The target is a quercetin dioxygenase-like cupin family protein from Methylococcales.

Target sequence: MLKIPTTGLITAALSTLFLAGPHTVFAEPKTGFNRTVLLEKKLELPSPSIDTKMIRVEFPPAFKTPWHTHEGPGPRYVVKGTLKVVEGGKTNTYSAGQVFWETGDLMSVENIGDNVAELIIFELAPTK

Starting antibody Fv, numbered sequentially along each chain: VH: EVQLVESGGGLVKPGGSLRLSCAASGFISRNVWEHWVRQTPEKRLEWVATIRVVDNKKYFPDSVKGRFTISRDNAKNSLYLQMNSLRAEDTAVYYCARIKFSLRNDISTIDVVWGQGTTVTVSS VL: DIVMTQTPLSLSVTPGQPASISCKSSQRLWDDDPWGPLNWYLQKPGQSPQLLIYYASTRDSGVPDRFSGSGSGTDFTLKISRVEAEDVGVYYCMQWFKNPYTFGGGTKVEIK

Folding the sequences together gives this model.
Amino acid sequence: MLKIPTTGLITAALSTLFLAGPHTVFAEPKTGFNRTVLLEKKLELPSPSIDTKMIRVEFPPAFKTPWHTHEGPGPRYVVKGTLKVVEGGKTNTYSAGQVFWETGDLMSVENIGDNVAELIIFELAPTK
Amino acid sequence: EVQLVESGGGLVKPGGSLRLSCAASGFISRNVWEHWVRQTPEKRLEWVATIRVVDNKKYFPDSVKGRFTISRDNAKNSLYLQMNSLRAEDTAVYYCARIKFSLRNDISTIDVVWGQGTTVTVSS
Amino acid sequence: DIVMTQTPLSLSVTPGQPASISCKSSQRLWDDDPWGPLNWYLQKPGQSPQLLIYYASTRDSGVPDRFSGSGSGTDFTLKISRVEAEDVGVYYCMQWFKNPYTFGGGTKVEIK
């Protein structure tokens, strides 16, 4: 008791397959489920109990943080924009979709893009 | 206020070992770095070890790496420096120092406390 | 290693006159102007070092405003606008931008 699909639309999709620009024909039509590990890191802390804090930070264009440290190490996820990160004397740049590990060294972060940048911070620290 | 008191210095022969202690009074927070800094007879200051209280991450310069270790006892609020394979050039006054970090309303400040020092003499 | 070179090695100052101490790093400490992890310490006779200036230009709590720090890149300066008897001692700069953290060789300030 199967419904008859609308077969007329399928033939047009096959003719564009050869000219595949941004994969309009090769887009997997039935599933968009993907799993990608962005970061995997072993963290040893001096306590079995961990306080977890998740922080959203928005950076206006050209904003640069003061030099600082955080109470706990952890991953950072760039939601949008481009951030220049200096930590432990090393400089790296991260853009939307990228993740970096902040080790707790002295650091500064600068929005080097033209628009607001957004960062999600996960702090992992021993419970007091 | 926080006060730091070093102990464990003394005279030791080359190749020997010593363990320095630094007892801290007062409250310790997680956003604190603790250091050992030495001052040579020529009055030069040299950093020799760091431990971060929050995660026990440890840093050393190459001149002492492999010979010195740093540790804490959180219950005693005490910092230690284990010095092995001592050399004449390790002769110095050893200070412990504590840096507390604060970040508030985008203003970053530090608070630094030094101990009084303990003397280590390495000679034949 | 980043070498911090202080000049002068010693300074003899009439009370009330200014003093200026230079600290020059062998490498650029950070890419941009402004403030970064460079500290100034004073060790008074018979005492432990004490913090004067951190982040190149920020005075520690309780430090008189006659002390000021400036500089970026490789060149840093500590100025004392009017030297007082209590300012006698050895002044050290320190970079903690990059491991290993390193001190300048010190500048001894005396009253003449």

All structures and mutational effects described here come from computation, and none has been measured in an experiment.

The first candidate is VL W96->I, in CDR-L3, and predicted affinity rises sharply. Both side chains lie against target L106, so the compact isoleucine may simply fit there better than the bulky indole. Contacts also shift elsewhere: VH R52 trades its salt bridge with target D105 for one with E102, and VH K57 gains a hydrogen bond to the backbone of target T103. This becomes the running best.

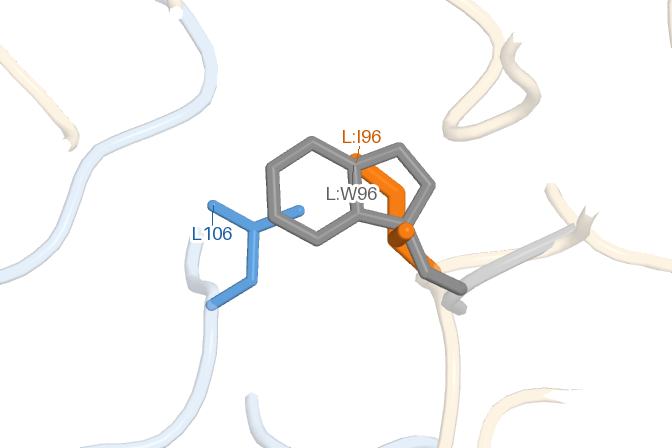
VL W96->I beside target L106, with the old side chain in gray, the new one in orange and the target in blue. Here and below, any dashes link polar atoms that lie close in one sampled model; the text counts only contacts that most of the models share.

The second candidate, VL Y55->F/F97->E, is predicted to destabilize the complex severely. In the running best, both aromatic rings touch target W67, and VL F97 also covers target V86 and G89. The mutant cannot be placed reliably, so there are no new contacts to read. A carboxylate on that nonpolar patch is a plausible liability, but the two mutations cannot be judged separately.

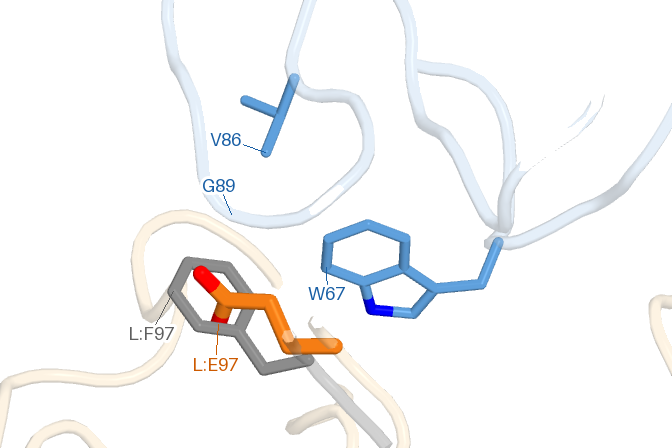
VL F97->E with target W67, V86 and G89.

With VH D106->L, in CDR-H3, predicted affinity is essentially unchanged. The aspartate only grazes target P66, whereas the leucine finds a hydrophobic partner in target F63. Meanwhile VH R30 loses its salt bridge to target D51 and its contact with A125, which may cancel the gain. The running best keeps the aspartate.

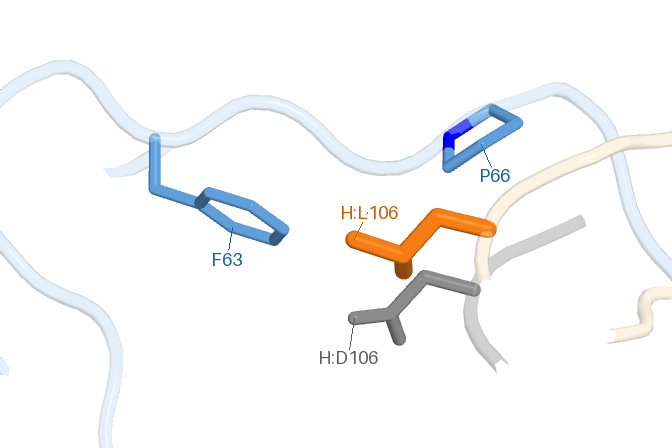
VH D106->L near target F63 and P66.

Further along that loop comes VH S108->D, and predicted affinity falls steeply. The serine sits against target P66 and hydrogen bonds to the backbone of W67. No dependable model of the mutant complex emerges, but a charge so close to the target's main chain would probably be costly to bury.

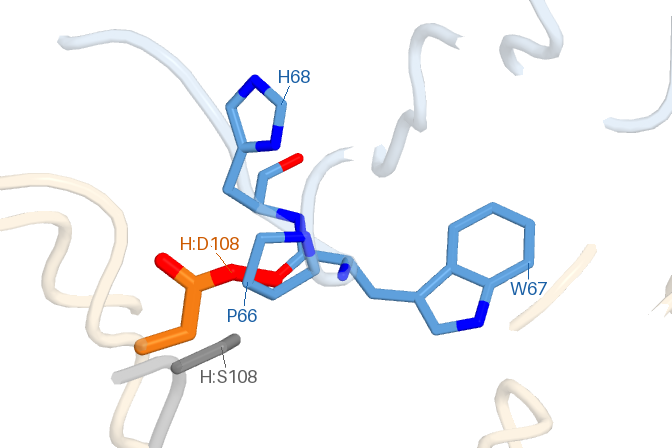
VH S108->D alongside target P66, W67 and H68.

Pairing VH R52->K/VL F97->T is predicted to destabilize the complex greatly. The arginine's links to target E102 and G104 give way to a lysine salt bridge with D105 and a hydrogen bond to the T103 backbone. The threonine preserves the main-chain hydrogen bond to target G89 but loses the ring's packing against W67, V86 and G89. That lost nonpolar surface is a likely cost, though either mutation could contribute.

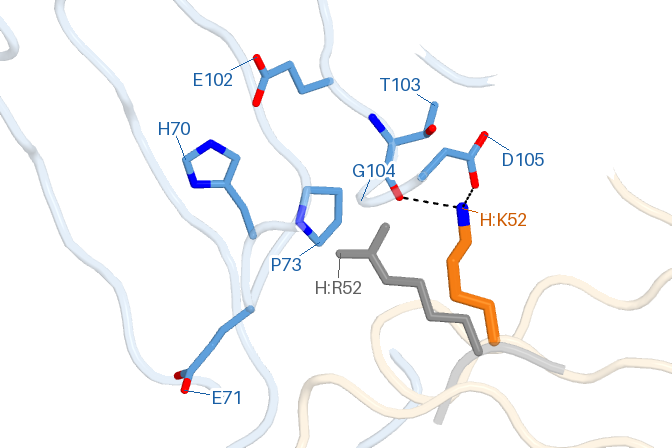
VH R52->K among target residues including E102, T103, G104 and D105.

When VH R52->Q is made alone, predicted affinity falls. The glutamine still touches target G104 and hydrogen bonds to the backbone at T103, but it cannot replace the salt bridge to E102. Its CDR-H2 neighbors V54, N56 and K57 lose contacts too, suggesting that arginine both complements this acidic stretch of the target and helps seat the loop.

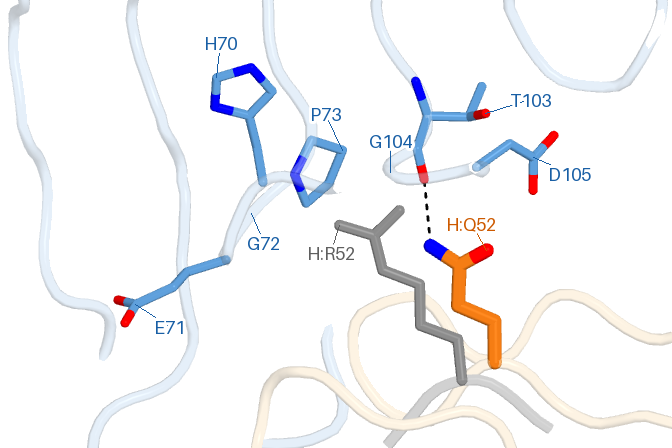
VH R52->Q with target T103, G104, D105 and the H70 to P73 segment.

VH W33->F, in CDR-H1, leaves predicted affinity about level. The tryptophan rests on target G104 and D105, while the smaller ring only brushes them and T69. VH R52 switches from target E102 to D105 and picks up T103, which may compensate. The indole appears dispensable, but the mutation is not kept.

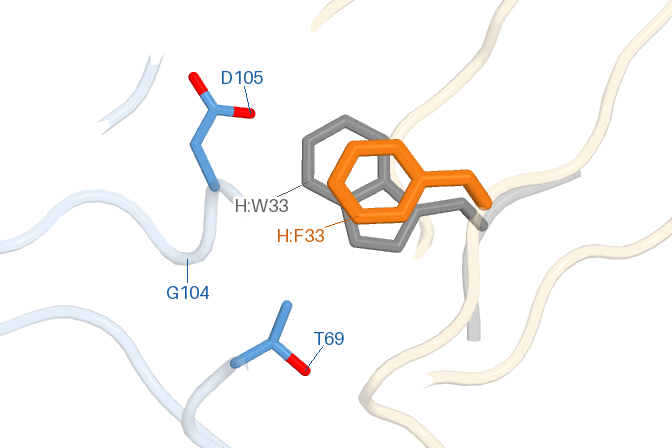
VH W33->F facing target T69, G104 and D105.

The next candidate, VL W30->G in CDR-L1, is predicted to stabilize the complex. The tryptophan contacts target K64, W67 and S108, and the glycine hardly reaches W67, so local packing does not explain the result. VL Y55 does gain a hydrogen bond to the backbone of target W67; perhaps less bulk or more flexibility lets the light chain settle there. This is the new running best, with VL I96 retained.

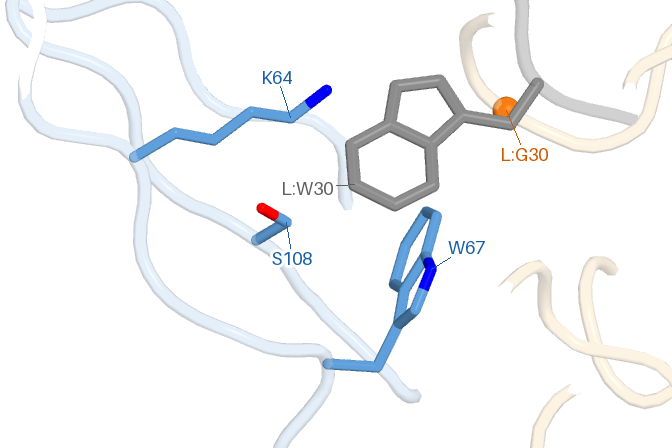
VL W30->G next to target K64, W67 and S108.

VH N31->R makes little difference to predicted affinity. The asparagine, in CDR-H1, hydrogen bonds to target T69 and touches E71. The arginine bonds to the T69 backbone, lies along H70 and E71, and forms a salt bridge with the latter. Possibly offsetting this, VH R52 loses target E102 and VL N99 loses its hydrogen bond to target D105. The asparagine stays.

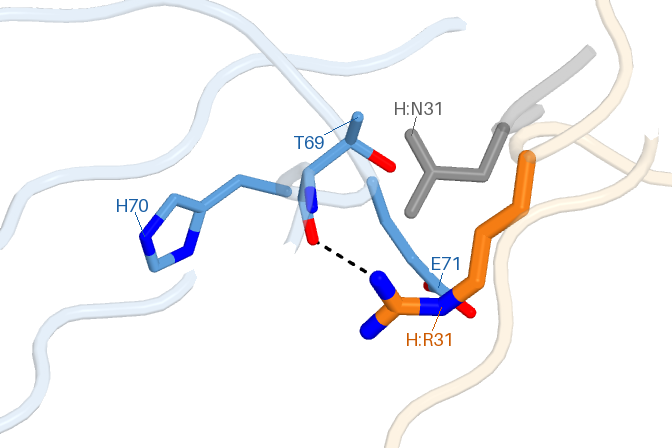
VH N31->R with target T69, H70 and E71.

Predicted affinity also holds steady with VH W33->H/V54->I. The histidine replaces packing on target G104 with a hydrogen bond to its backbone. The isoleucine, in CDR-H2, keeps target P126 and exchanges A125 for E71, G72 and P73. Both sites look tolerant, although opposing effects could be hidden in the pair, and neither mutation is carried forward.

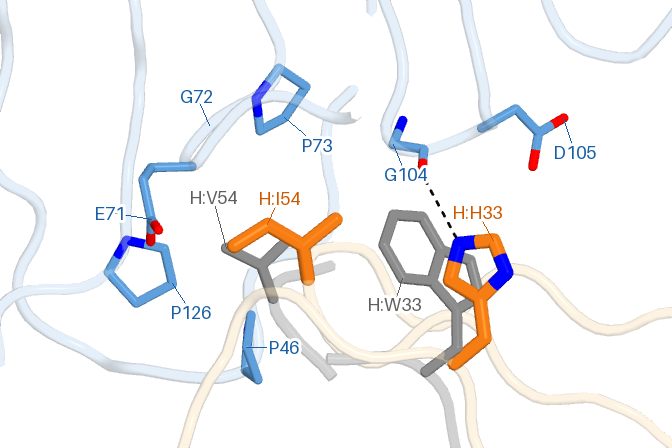
VH W33->H/V54->I amid target residues including E71, P73, G104 and P126.

For VL Y55->I, in CDR-L2, predicted affinity falls a long way. The tyrosine spans target W67 and L106 and hydrogen bonds to the W67 backbone. The isoleucine retains only the packing against W67, and new contacts from VH R52 and F101 do not make up the difference. Hydrophobicity alone seems insufficient here; the reach of the ring and its hydroxyl probably matter.

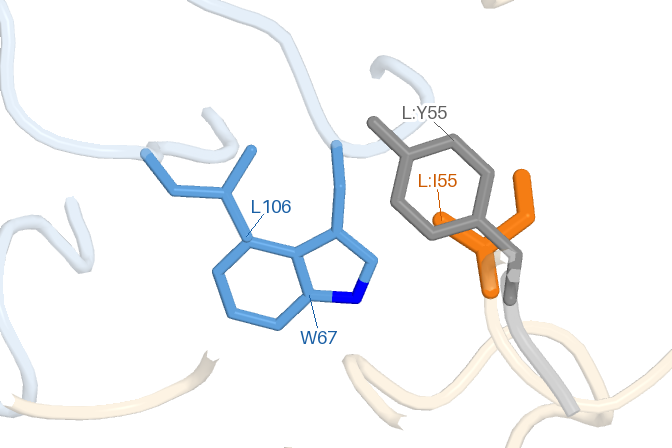
VL Y55->I beside target W67 and L106.

VH S108->F is predicted to destabilize the complex strongly. The ring touches target T65, P66 and H68, but the serine's hydrogen bond to the W67 backbone is gone, and VH L103 loses its contact with target H68. Together with the aspartate result, this suggests that the site suits a small, neutral hydrogen-bonding side chain.

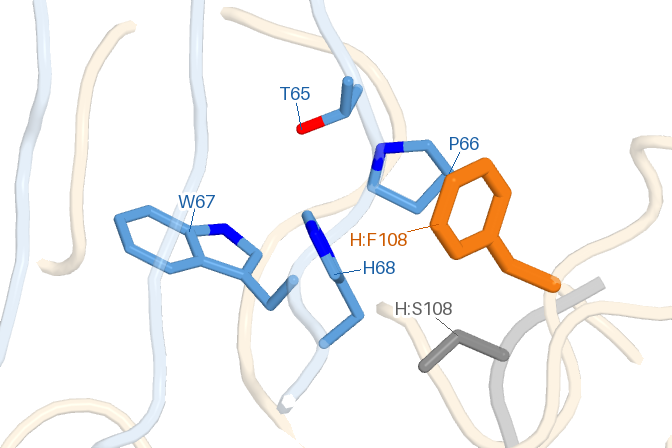
VH S108->F along target T65, P66, W67 and H68.

With VL F97->W, predicted affinity falls sharply. The tryptophan touches the same target residues, W67, V86 and G89, and keeps the main-chain hydrogen bond, so its own contacts offer no explanation. However, VL P37 comes away from target W67, VL K98 from target G88, and VH S108 from target P66. The larger ring may be wedging the surrounding surfaces apart.

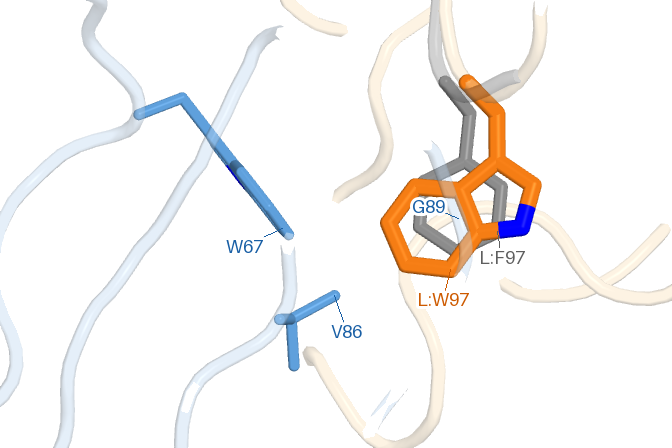
VL F97->W against target W67, V86 and G89.

The combination VH D106->L/VL W35->Y is predicted to stabilize the complex. The leucine again reaches target F63, where the aspartate merely skimmed P66, and the CDR-L1 tyrosine keeps the tryptophan's main-chain hydrogen bond to target W67. The leucine alone was neutral, but that was before VL W30->G, so the gain could come from either mutation or from their interplay. Both join the running best.

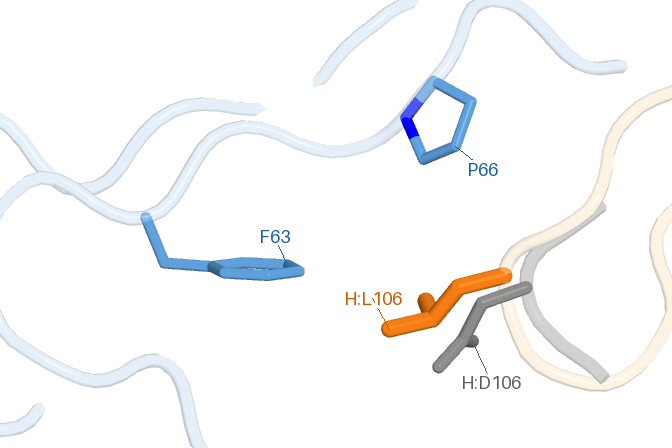
VH D106->L with target F63 and P66.

With VH F101->P, in CDR-H3, predicted affinity falls. The proline touches target T69 and L106 as the phenylalanine does, and even adds a main-chain hydrogen bond to T69, so these contacts do not account for the drop. Its rigid backbone may disturb neighboring loops: VH N31 changes hydrogen-bond partners, while VH R52 and V54 lose packing against target G104 and A125, respectively. The phenylalanine is retained.

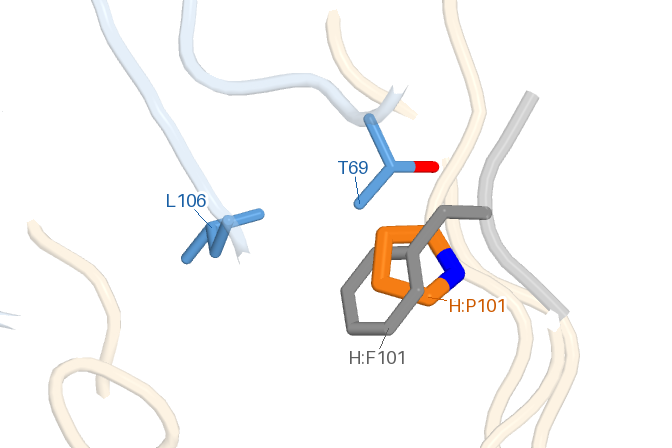
VH F101->P near target T69 and L106.

The best design overall carries VH D106->L and VL W30->G/W35->Y/W96->I. Its predicted affinity is far above that of the start, and its interface is modelled with confidence.

Its sequence: VH: EVQLVESGGGLVKPGGSLRLSCAASGFISRNVWEHWVRQTPEKRLEWVATIRVVDNKKYFPDSVKGRFTISRDNAKNSLYLQMNSLRAEDTAVYYCARIKFSLRNLISTIDVVWGQGTTVTVSS VL: DIVMTQTPLSLSVTPGQPASISCKSSQRLGDDDPYGPLNWYLQKPGQSPQLLIYYASTRDSGVPDRFSGSGSGTDFTLKISRVEAEDVGVYYCMQIFKNPYTFGGGTKVEIK

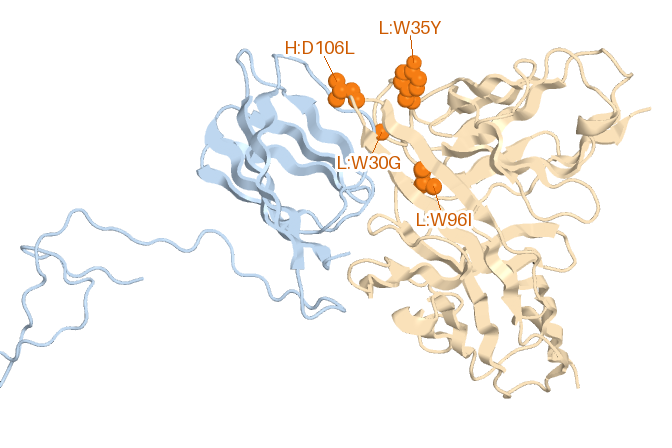
The whole final complex, with the target in pale blue, the binder in pale orange and the side chains that differ from the start as orange spheres.

The predictions favor a binder that fits closely around target W67. They prefer tyrosine at VL 55 and a small, neutral serine at VH 108, both hydrogen bonding to the W67 backbone, and phenylalanine at VL 97 over target W67, V86 and G89. Against target L106, they favor a compact isoleucine at VL 96 and phenylalanine at VH 101. Glycine outranks tryptophan at VL 30, and a leucine at VH 106 reaching target F63 is favored together with tyrosine at VL 35.

On the polar side, arginine is preferred at VH 52, beside the target's E102 to D105 stretch, although in the final model it holds T103 and G104 without a salt bridge. VH R30 pairs with target D51 and E71, and VL D31 and D33 with target K64, but these positions were never varied. VH 31, 33 and 54 appear more forgiving. The predictions argue against charge or bulk at VH 108, isoleucine at VL 55, a larger ring at VL 97, glutamine at VH 52 and proline at VH 101. Around target W67, they reward a side chain that fits over one that merely touches more.